# Designing an antibody Fv against a DUF433 domain-containing protein

Target, a DUF433 domain-containing protein from candidate division MSBL1: MSETVKEAKIVKDEKMGGAARLEGTRVRVMDIVKKYEILGYSAEEISQAFGVSVKDVFDALSYYQDHREEVRSEIREQRDFVEKYRSSAET

Starting Fv, with heavy (HC) and light (LC) chains each numbered sequentially: VH: EVQLVESGGGLIQPGGSLRLSCVVSGFTVSSYSISWIRQAPGKGLEWVSVIVSRGGTKYADSVKGRFTISRDSSQNTLYLQMNSLRAEDTAVYYCARLLPPLAAWGQGTLVTVSS VL: DIQMTQSPSPLSASVGDRVTITCQASQDISTDLNWYQQKPGKAPKLLIHDASNLQAGVPSRFSGSGSGTDFTFTISSLQPEDIATYYCQQDDLYPLTFGGGTKVEIK

Computed backbone of the complex, before any changes:
């Protein structure tokens, strides 16, 4: 049996609002980046949490290194929603 | 098998200091993010602090500046140094790994801050 | 900080009843929500992670669903050993926060 090794593990399509994600999963790059950069978890911990390989985690982080503003903007939108909601409730 | 065992709780006067220990087995203390969580008598759970596996510490606002989380890899032990203790710090303190699926909790140690 | 609001609390039901507990986050936390069971005098035990993923060894009568801000925890047929307090907990952002808890009692 021959096997094909796929190189591309990050896809962007209509799923998940167009956010970059691991192919064949609902795990977005931003989800991994939040655990890694914001919450401070290791790649091994994140692999276990999302049920993806450590290689998948590093692929997502590699994508992030090349697309920092895209991913940070997605995370920041979540934070901006919090601030807007909080301000509205107080006003 | 993964175990976390807290110790060092007790009765202390307001303004006092206490150091809690959490001895871990079944994993290396530096390889996982480990938190302290507390529960006041008859109340819910409150996250207190974390030392993250990639380095760094975070604290709840209620303890920031008074509590310090640390670890000693040679003894496979997590610590919580609690200074300037207040009555509202009275609780059972748990150490725990919180990131699933390998979540694990100790049995807790009681800290009572009372005159 | 992300506020987690649980309801109902407390809850009283009969053996065999379907029990439903809800948890509402003050902001979108995606599926970064966990459910814990705590029995008197014991540490909490993780039952469900990432909103819907059942931990190994947890009975199939337990389930979870939801995403965003509204989450549901269900016991399909309440058993006597299910007497406990149940907590939701978000791990999207520090500080990590828990719901107020739902104490489940048997009538």
């Amino acid at each position: 049996m021959s096997e094909t090794v796929k190189e591309a593990k990050i896809v962007k399509d209509e799923k998940m609002g167009g956010a970059a994600r691991l192919e064949g999963t609902r795990v977005r790059v931003m989800d991994i980046v939040k655990k890694y950069e914001i919450l401070g978890y290791s790649a091994e911990e994140i692999s276990q949490a999302f049920g993806v390989s450590v290689k998948d985690v590093f692929d997502a982080l590699s994508y992030y290194q090349d697309h920092r503003e895209e991913v940070r903007s997605e995370i920041r939108e979540q934070r901006d929603f919090v601030e807007k909601y909080r301000s509205s409730a107080e006003t | 098998e993964v175990q976390l065992v807290e110790s060092g709780g007790g009765l202390i006067q307001p303004g006092g200091s206490l150091r809690l220990s959490c001895v871990v087995s079944g994993f290396t203390v530096s390889s996982y993010s480990i938190s302290w969580i507390r529960q006041a008598p008859g109340k819910g759970l409150e996250w207190v602090s974390v030392i993250v596996s990639r380095g760094g510490t975070k604290y709840a606002d209620s303890v920031k500046g008074r509590f310090t989380i640390s670890r000693d890899s040679s003894q496979n032990t997590l610590y919580l140094q609690m200074n300037s203790l207040r009555a509202e710090d009275t609780a059972v303190y748990y150490c725990a790994r919180l990131l699933p699926p390998l979540a694990a909790w100790g049995q807790g140690t009681l800290v009572t801050v009372s005159s | 900080d992300i506020q987690m609001t649980q309801s109902p609390s407390p809850l009283s039901a009969s053996v065999g009843d379907r029990v439903t507990i809800t948890c509402q986050a003050s902001q979108d936390i995606s599926t970064d929500l966990n459910w814990y069971q705590q029995k008197p005098g014991k540490a909490p035990k993780l039952l469900i992670h990432d909103a819907s993923n059942l931990q190994a060894g947890v009975p199939s009568r337990f389930s979870g669903s939801g995403s965003g801000t509204d989450f549901t925890f269900t016991i399909s047929s309440l058993q006597p050993e299910d007497i406990a307090t149940y907590y939701c907990q978000q791990d999207d952002l520090y500080p990590l926060t828990f719901g107020g808890g739902t104490k489940v009692e048997i009538k």

All structures and binding outcomes here are computed predictions, not measurements.

## Design 1

Q: Does the HC Y32->V variant show enhanced predicted affinity over the starting baseline?

A: No, greatly diminished. HC Y32, in CDR-H1, rests against target E45, and with valine no reliable binding pose emerges. A short, branched side chain probably cannot replace the ring's broad surface.

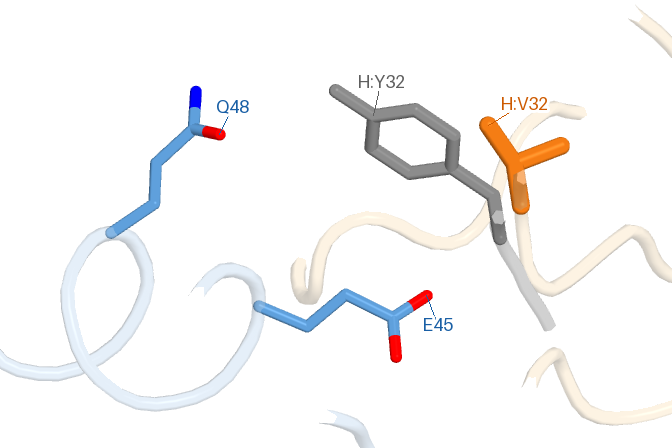
HC Y32->V near target E45 and Q48, with the old side chain gray, the new one orange and target residues blue. Here and below, any dashes link polar atoms that lie close in one sampled model; the discussion ignores those that don't recur across predictions.

## Design 2

Q: Were the binder to carry HC Y32->D, K58->R and L99->I, how would it fare against the baseline?

A: Likely worse. HC D32 puts a negative charge beside target E45, which may repel it. In CDR-H3, HC L99 packs against target Y41, E45 and A49, whereas isoleucine only grazes that area. HC position 58 brushes target I38 either way. No single change can be blamed.

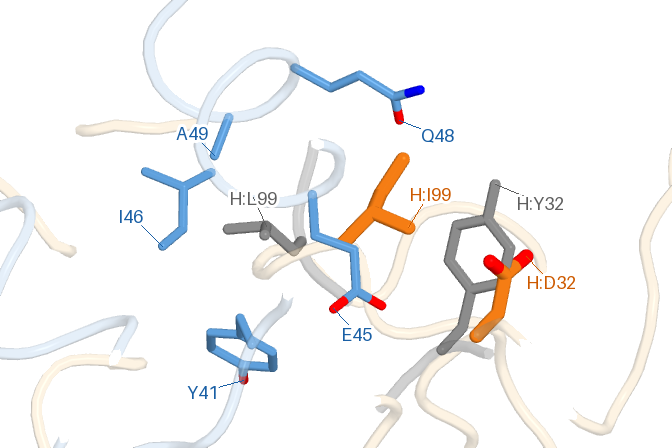
HC L99->I and Y32->D with target Y41, E45, I46, Q48 and A49.

## Design 3

Q: True or false: LC S30->G, D92->L and Y94->A strengthen predicted binding.

A: False; modelled binding gets much weaker, with no convincing pose. LC S30 makes little contact, so the CDR-L3 changes are likelier causes. They remove LC D92's salt bridge to target K34 and hydrogen bond to target Q78, along with LC Y94's packing and hydrogen bond at target L39.

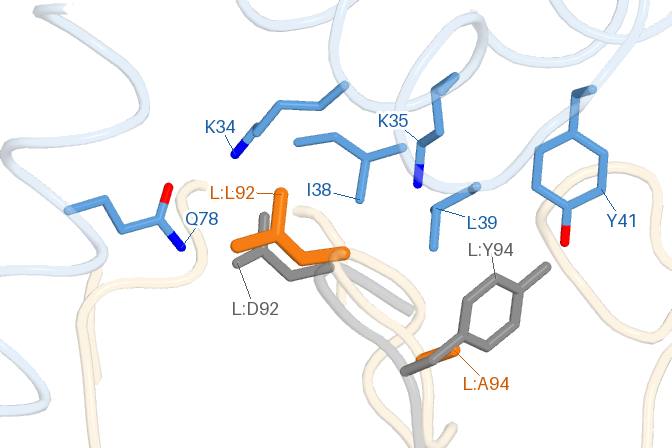
LC D92->L and Y94->A, overlaid on the earlier pose, with target K34, K35, I38, L39, Y41 and Q78.

## Design 4

Q: Is the variant with HC S31->H, HC Y32->K and LC Q27->L expected to bind worse?

A: Yes, far worse, and its placement is uncertain. In the baseline, HC S31 skims target S42 and E45, HC Y32 lies against target E45, and LC Q27 meets target V82. Lysine could complement the glutamate's charge, but losing the ring may outweigh that. The other changes may also contribute.

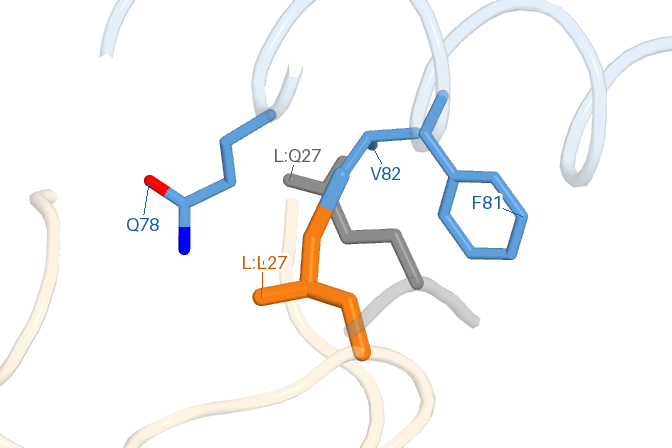
LC Q27->L with target Q78, F81 and V82.

## Design 5

Q: Which tag fits the prediction for HC R54->V with LC D91->G and D92->L: better, worse or tie?

A: Worse, by a wide margin, with no dependable pose. HC R54, in CDR-H2, hydrogen-bonds to target Y36 and lies along target G40, Y41 and S42, a span valine probably cannot cover. LC D91 and D92 also give up the charges that pair with target K35 and K34, so the causes cannot be separated.

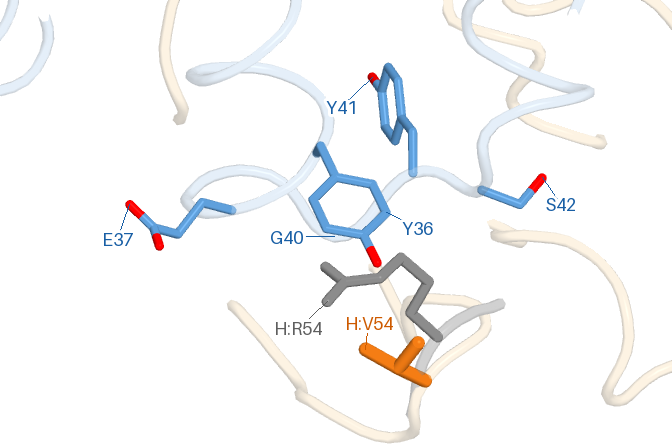
HC R54->V with target Y36, E37, G40, Y41 and S42.

## Design 6

Q: Is the HC Y32->N variant predicted to be a stronger binder than the baseline?

A: No, much weaker. Asparagine scarcely reaches target E45, the pose shifts, and HC L99 loses its packing against target Y41 and E45. Neither a small polar residue nor a small hydrophobic one replaces tyrosine, suggesting that the ring matters.

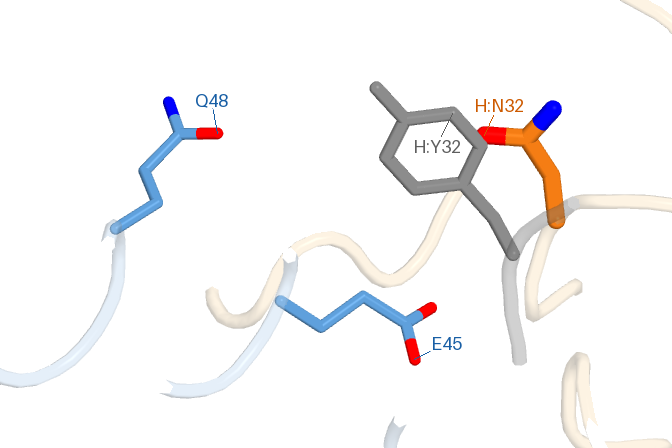
HC Y32->N with target E45 and Q48.

## Design 7

Q: Does the LC S30->Y variant show enhanced predicted affinity over the baseline?

A: Yes, enhanced, and it becomes the baseline. The CDR-L1 serine only brushes target R28 and D31, while tyrosine packs against target R28 and Q78. The ring plausibly fills a gap and offers these long side chains a flat surface. Elsewhere, HC L99 gains packing against target K35, while LC D32 loses its salt bridge to that lysine.

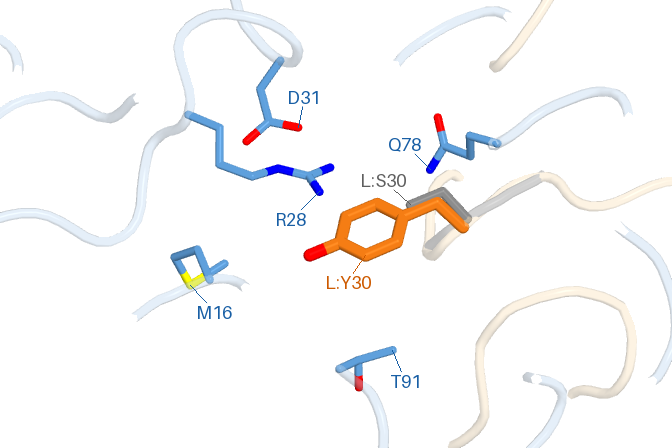
LC S30->Y, with the earlier binder overlaid on the variant's pose, near target M16, R28, D31, Q78 and T91.

## Design 8

Q: Were the binder to carry LC D92->V, how would it fare against the baseline?

A: Likely on par, so the baseline stands. LC D92 now forms salt bridges with target K34 and R79, whereas valine merely grazes target I38 and L39. Those bridges seem to add little overall, perhaps because pairing charges means stripping water from them.

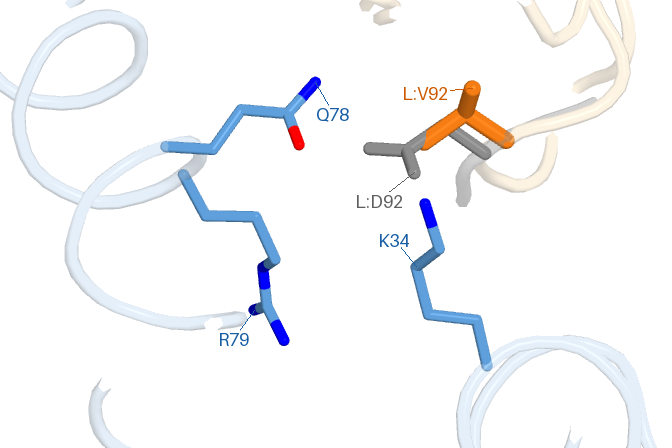
LC D92->V with target K34, Q78 and R79.

## Design 9

Q: True or false: LC D91->Y, D92->Q and Y94->V strengthen predicted binding.

A: False; computed binding gets far weaker, and no trustworthy pose remains. Since LC D92 can be replaced without apparent cost, suspicion falls on losing LC D91's salt bridge to target K35, or LC Y94's packing and hydrogen bond at target L39. This design cannot distinguish them.

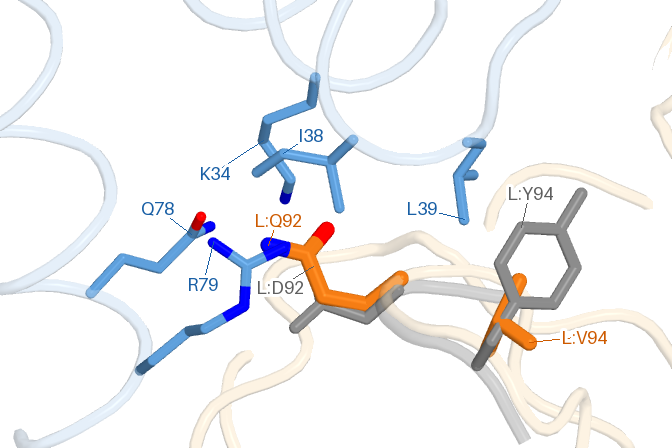
LC D92->Q and Y94->V, overlaid on the earlier pose, with target K34, I38, L39, Q78 and R79.

## Design 10

Q: Is the variant with HC Y32->K, S33->L and R54->F expected to bind worse?

A: Yes, far worse, with no well-defined complex. In the baseline, HC Y32 engages target E45 and Q48, HC S33 fits against target Y41, and HC R54 hydrogen-bonds to target Y36's backbone. Lysine lacks the ring, leucine may crowd the site, and phenylalanine's side chain cannot donate a hydrogen bond. Any of these could contribute.

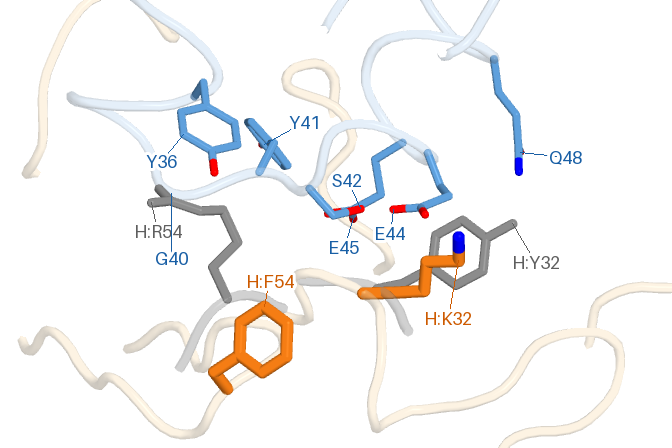
HC R54->F and Y32->K, overlaid on the earlier pose, with target Y36, G40, Y41, S42, E44, E45 and Q48.

## Design 11

Q: Which tag fits the prediction for HC V52->L with LC L93->G and L96->F: better, worse or tie?

A: Better, and all three join the baseline. HC L52 packs against target G40, as valine does. LC G93 gives up leucine's packing against target R79, while LC F96 newly reaches the edges of target L39 and Y41. Larger hydrophobic residues may fit this patch more snugly, but the contacts do not clearly explain the gain. It comes despite LC D91 losing its salt bridge to target K35.

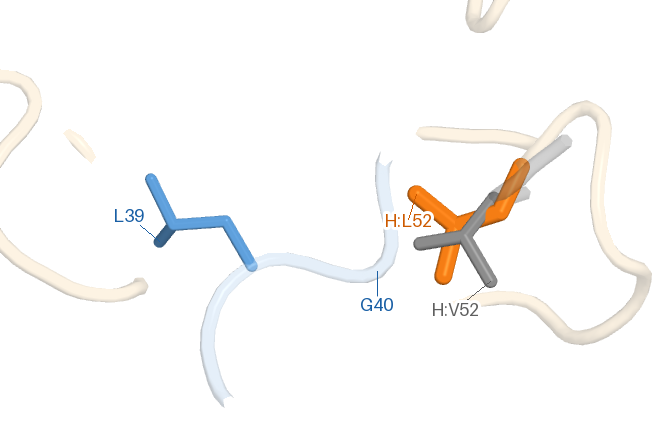
HC V52->L with target L39 and G40.

## Design 12

Q: Is the LC Y94->F variant predicted to be a stronger binder than the baseline?

A: No, much weaker. Phenylalanine packs against target L39 and Y41 but lacks the hydroxyl that bonds to target L39's backbone. The pose moves, and HC Y32 loses its hold on target E45 and Q48. That hydroxyl's bond appears to help position the whole Fv.

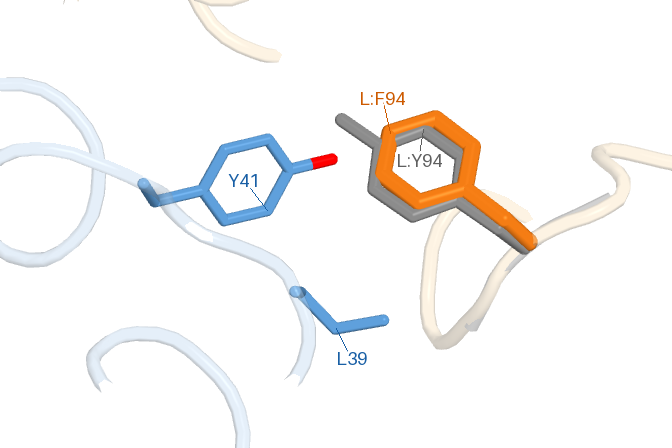
LC Y94->F, with the earlier binder overlaid on the variant's pose, near target L39 and Y41.

## Design 13

Q: Does the variant with HC S31->K, LC D91->Y and LC Y94->M show enhanced predicted affinity over the baseline?

A: No, sharply diminished. HC position 31 and LC position 91 make only glancing contacts before and after. LC M94 keeps the packing against target L39 but drops the bond to its backbone, echoing design 12. That loss is a plausible cause, though LC Y30's bond to target R28 and LC D32's bridge to target K34 also disappear.

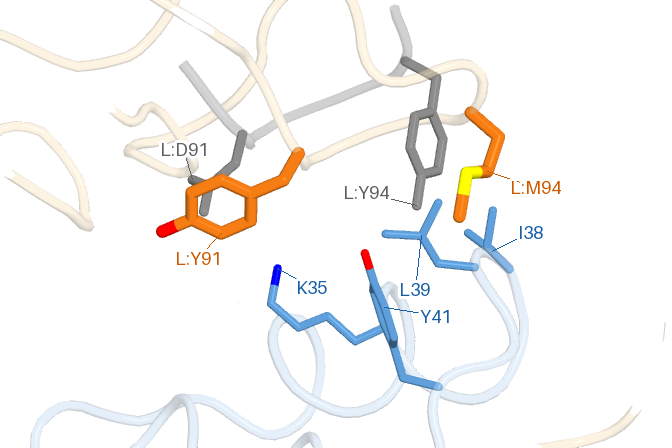
LC Y94->M and D91->Y with target K35, I38, L39 and Y41.

## Design 14

Q: Were the binder to carry LC D28->P, T31->I and D92->V, how would it fare against the baseline?

A: Likely better, and all three are carried forward. LC P28 trades packing against target Q78 for a light touch on target R79, LC V92 forfeits salt bridges to target K34 and R79, and LC position 31 has no lasting contact either way. These contacts do not explain the gain. Proline might stiffen CDR-L1, but its effect is not isolated.

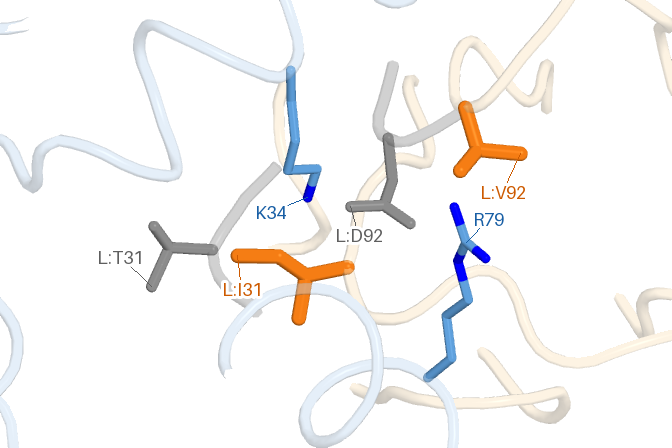
LC D92->V and T31->I with target K34 and R79.

## Design 15

Q: True or false: HC Y32->F, HC L52->I and LC Y94->R strengthen predicted binding.

A: False; modelled binding is essentially unchanged, and the baseline stays. HC F32 loses the hydrogen bond to target Q48 yet still packs against target E45 and Q48. HC I52 still meets target G40, and LC R94 preserves the bond to target L39's backbone. Each replacement seems to retain its position's key feature, although new hydrogen bonds from HC S31 and S53 could mask a cost.

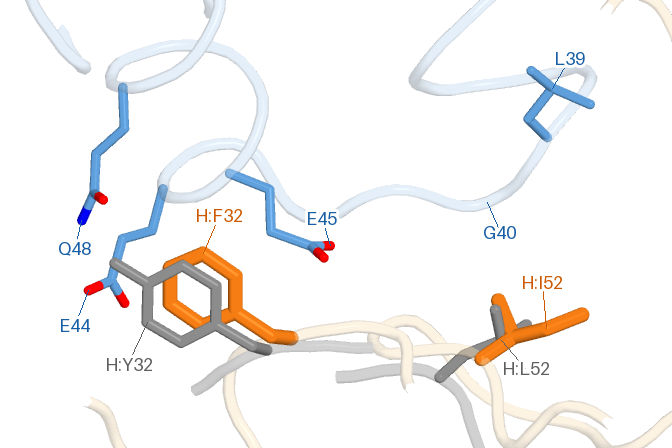
HC Y32->F and L52->I with target L39, G40, E44, E45 and Q48.

## What this target wants

Design 14 is the best overall, predicted to bind far better than the start. It carries HC V52->L and LC D28->P, S30->Y, T31->I, D92->V, L93->G and L96->F.

Its sequence: VH: EVQLVESGGGLIQPGGSLRLSCVVSGFTVSSYSISWIRQAPGKGLEWVSVILSRGGTKYADSVKGRFTISRDSSQNTLYLQMNSLRAEDTAVYYCARLLPPLAAWGQGTLVTVSS VL: DIQMTQSPSPLSASVGDRVTITCQASQPIYIDLNWYQQKPGKAPKLLIHDASNLQAGVPSRFSGSGSGTDFTFTISSLQPEDIATYYCQQDVGYPFTFGGGTKVEIK

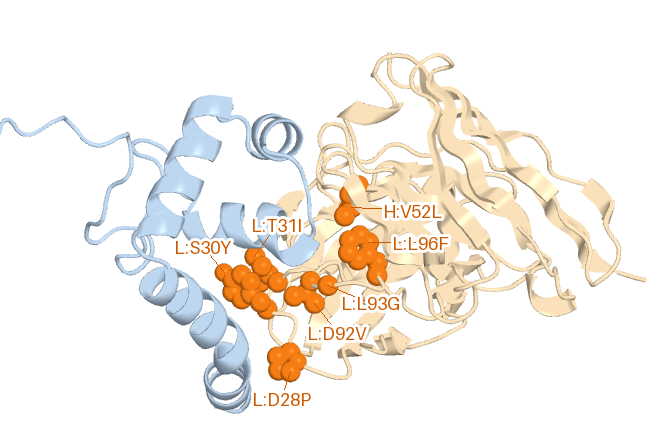
The final complex, with the target pale blue, the binder pale orange and side chains that differ from the start as orange spheres.

The predictions most clearly favor an aromatic ring at HC 32 against target E45 and Q48, a long hydrogen-bond donor at LC 94 for target L39's backbone, and tyrosine at LC 30 beside target R28 and Q78.

More tentatively, since these positions change only in groups, they favor small HC S33 and hydrophobic HC L99 at target Y41, hydrogen-bonding HC R54 at target Y36, and the bulk of HC L52 and LC F96 around target L39 and G40. LC D32 retains its salt bridge to target K34, while the bridges from LC 91 and 92 appear dispensable.

The predictions disfavor small or charged residues at HC 32, and side chains at LC 94 that cannot hydrogen-bond to the target's backbone, even when they pack against it.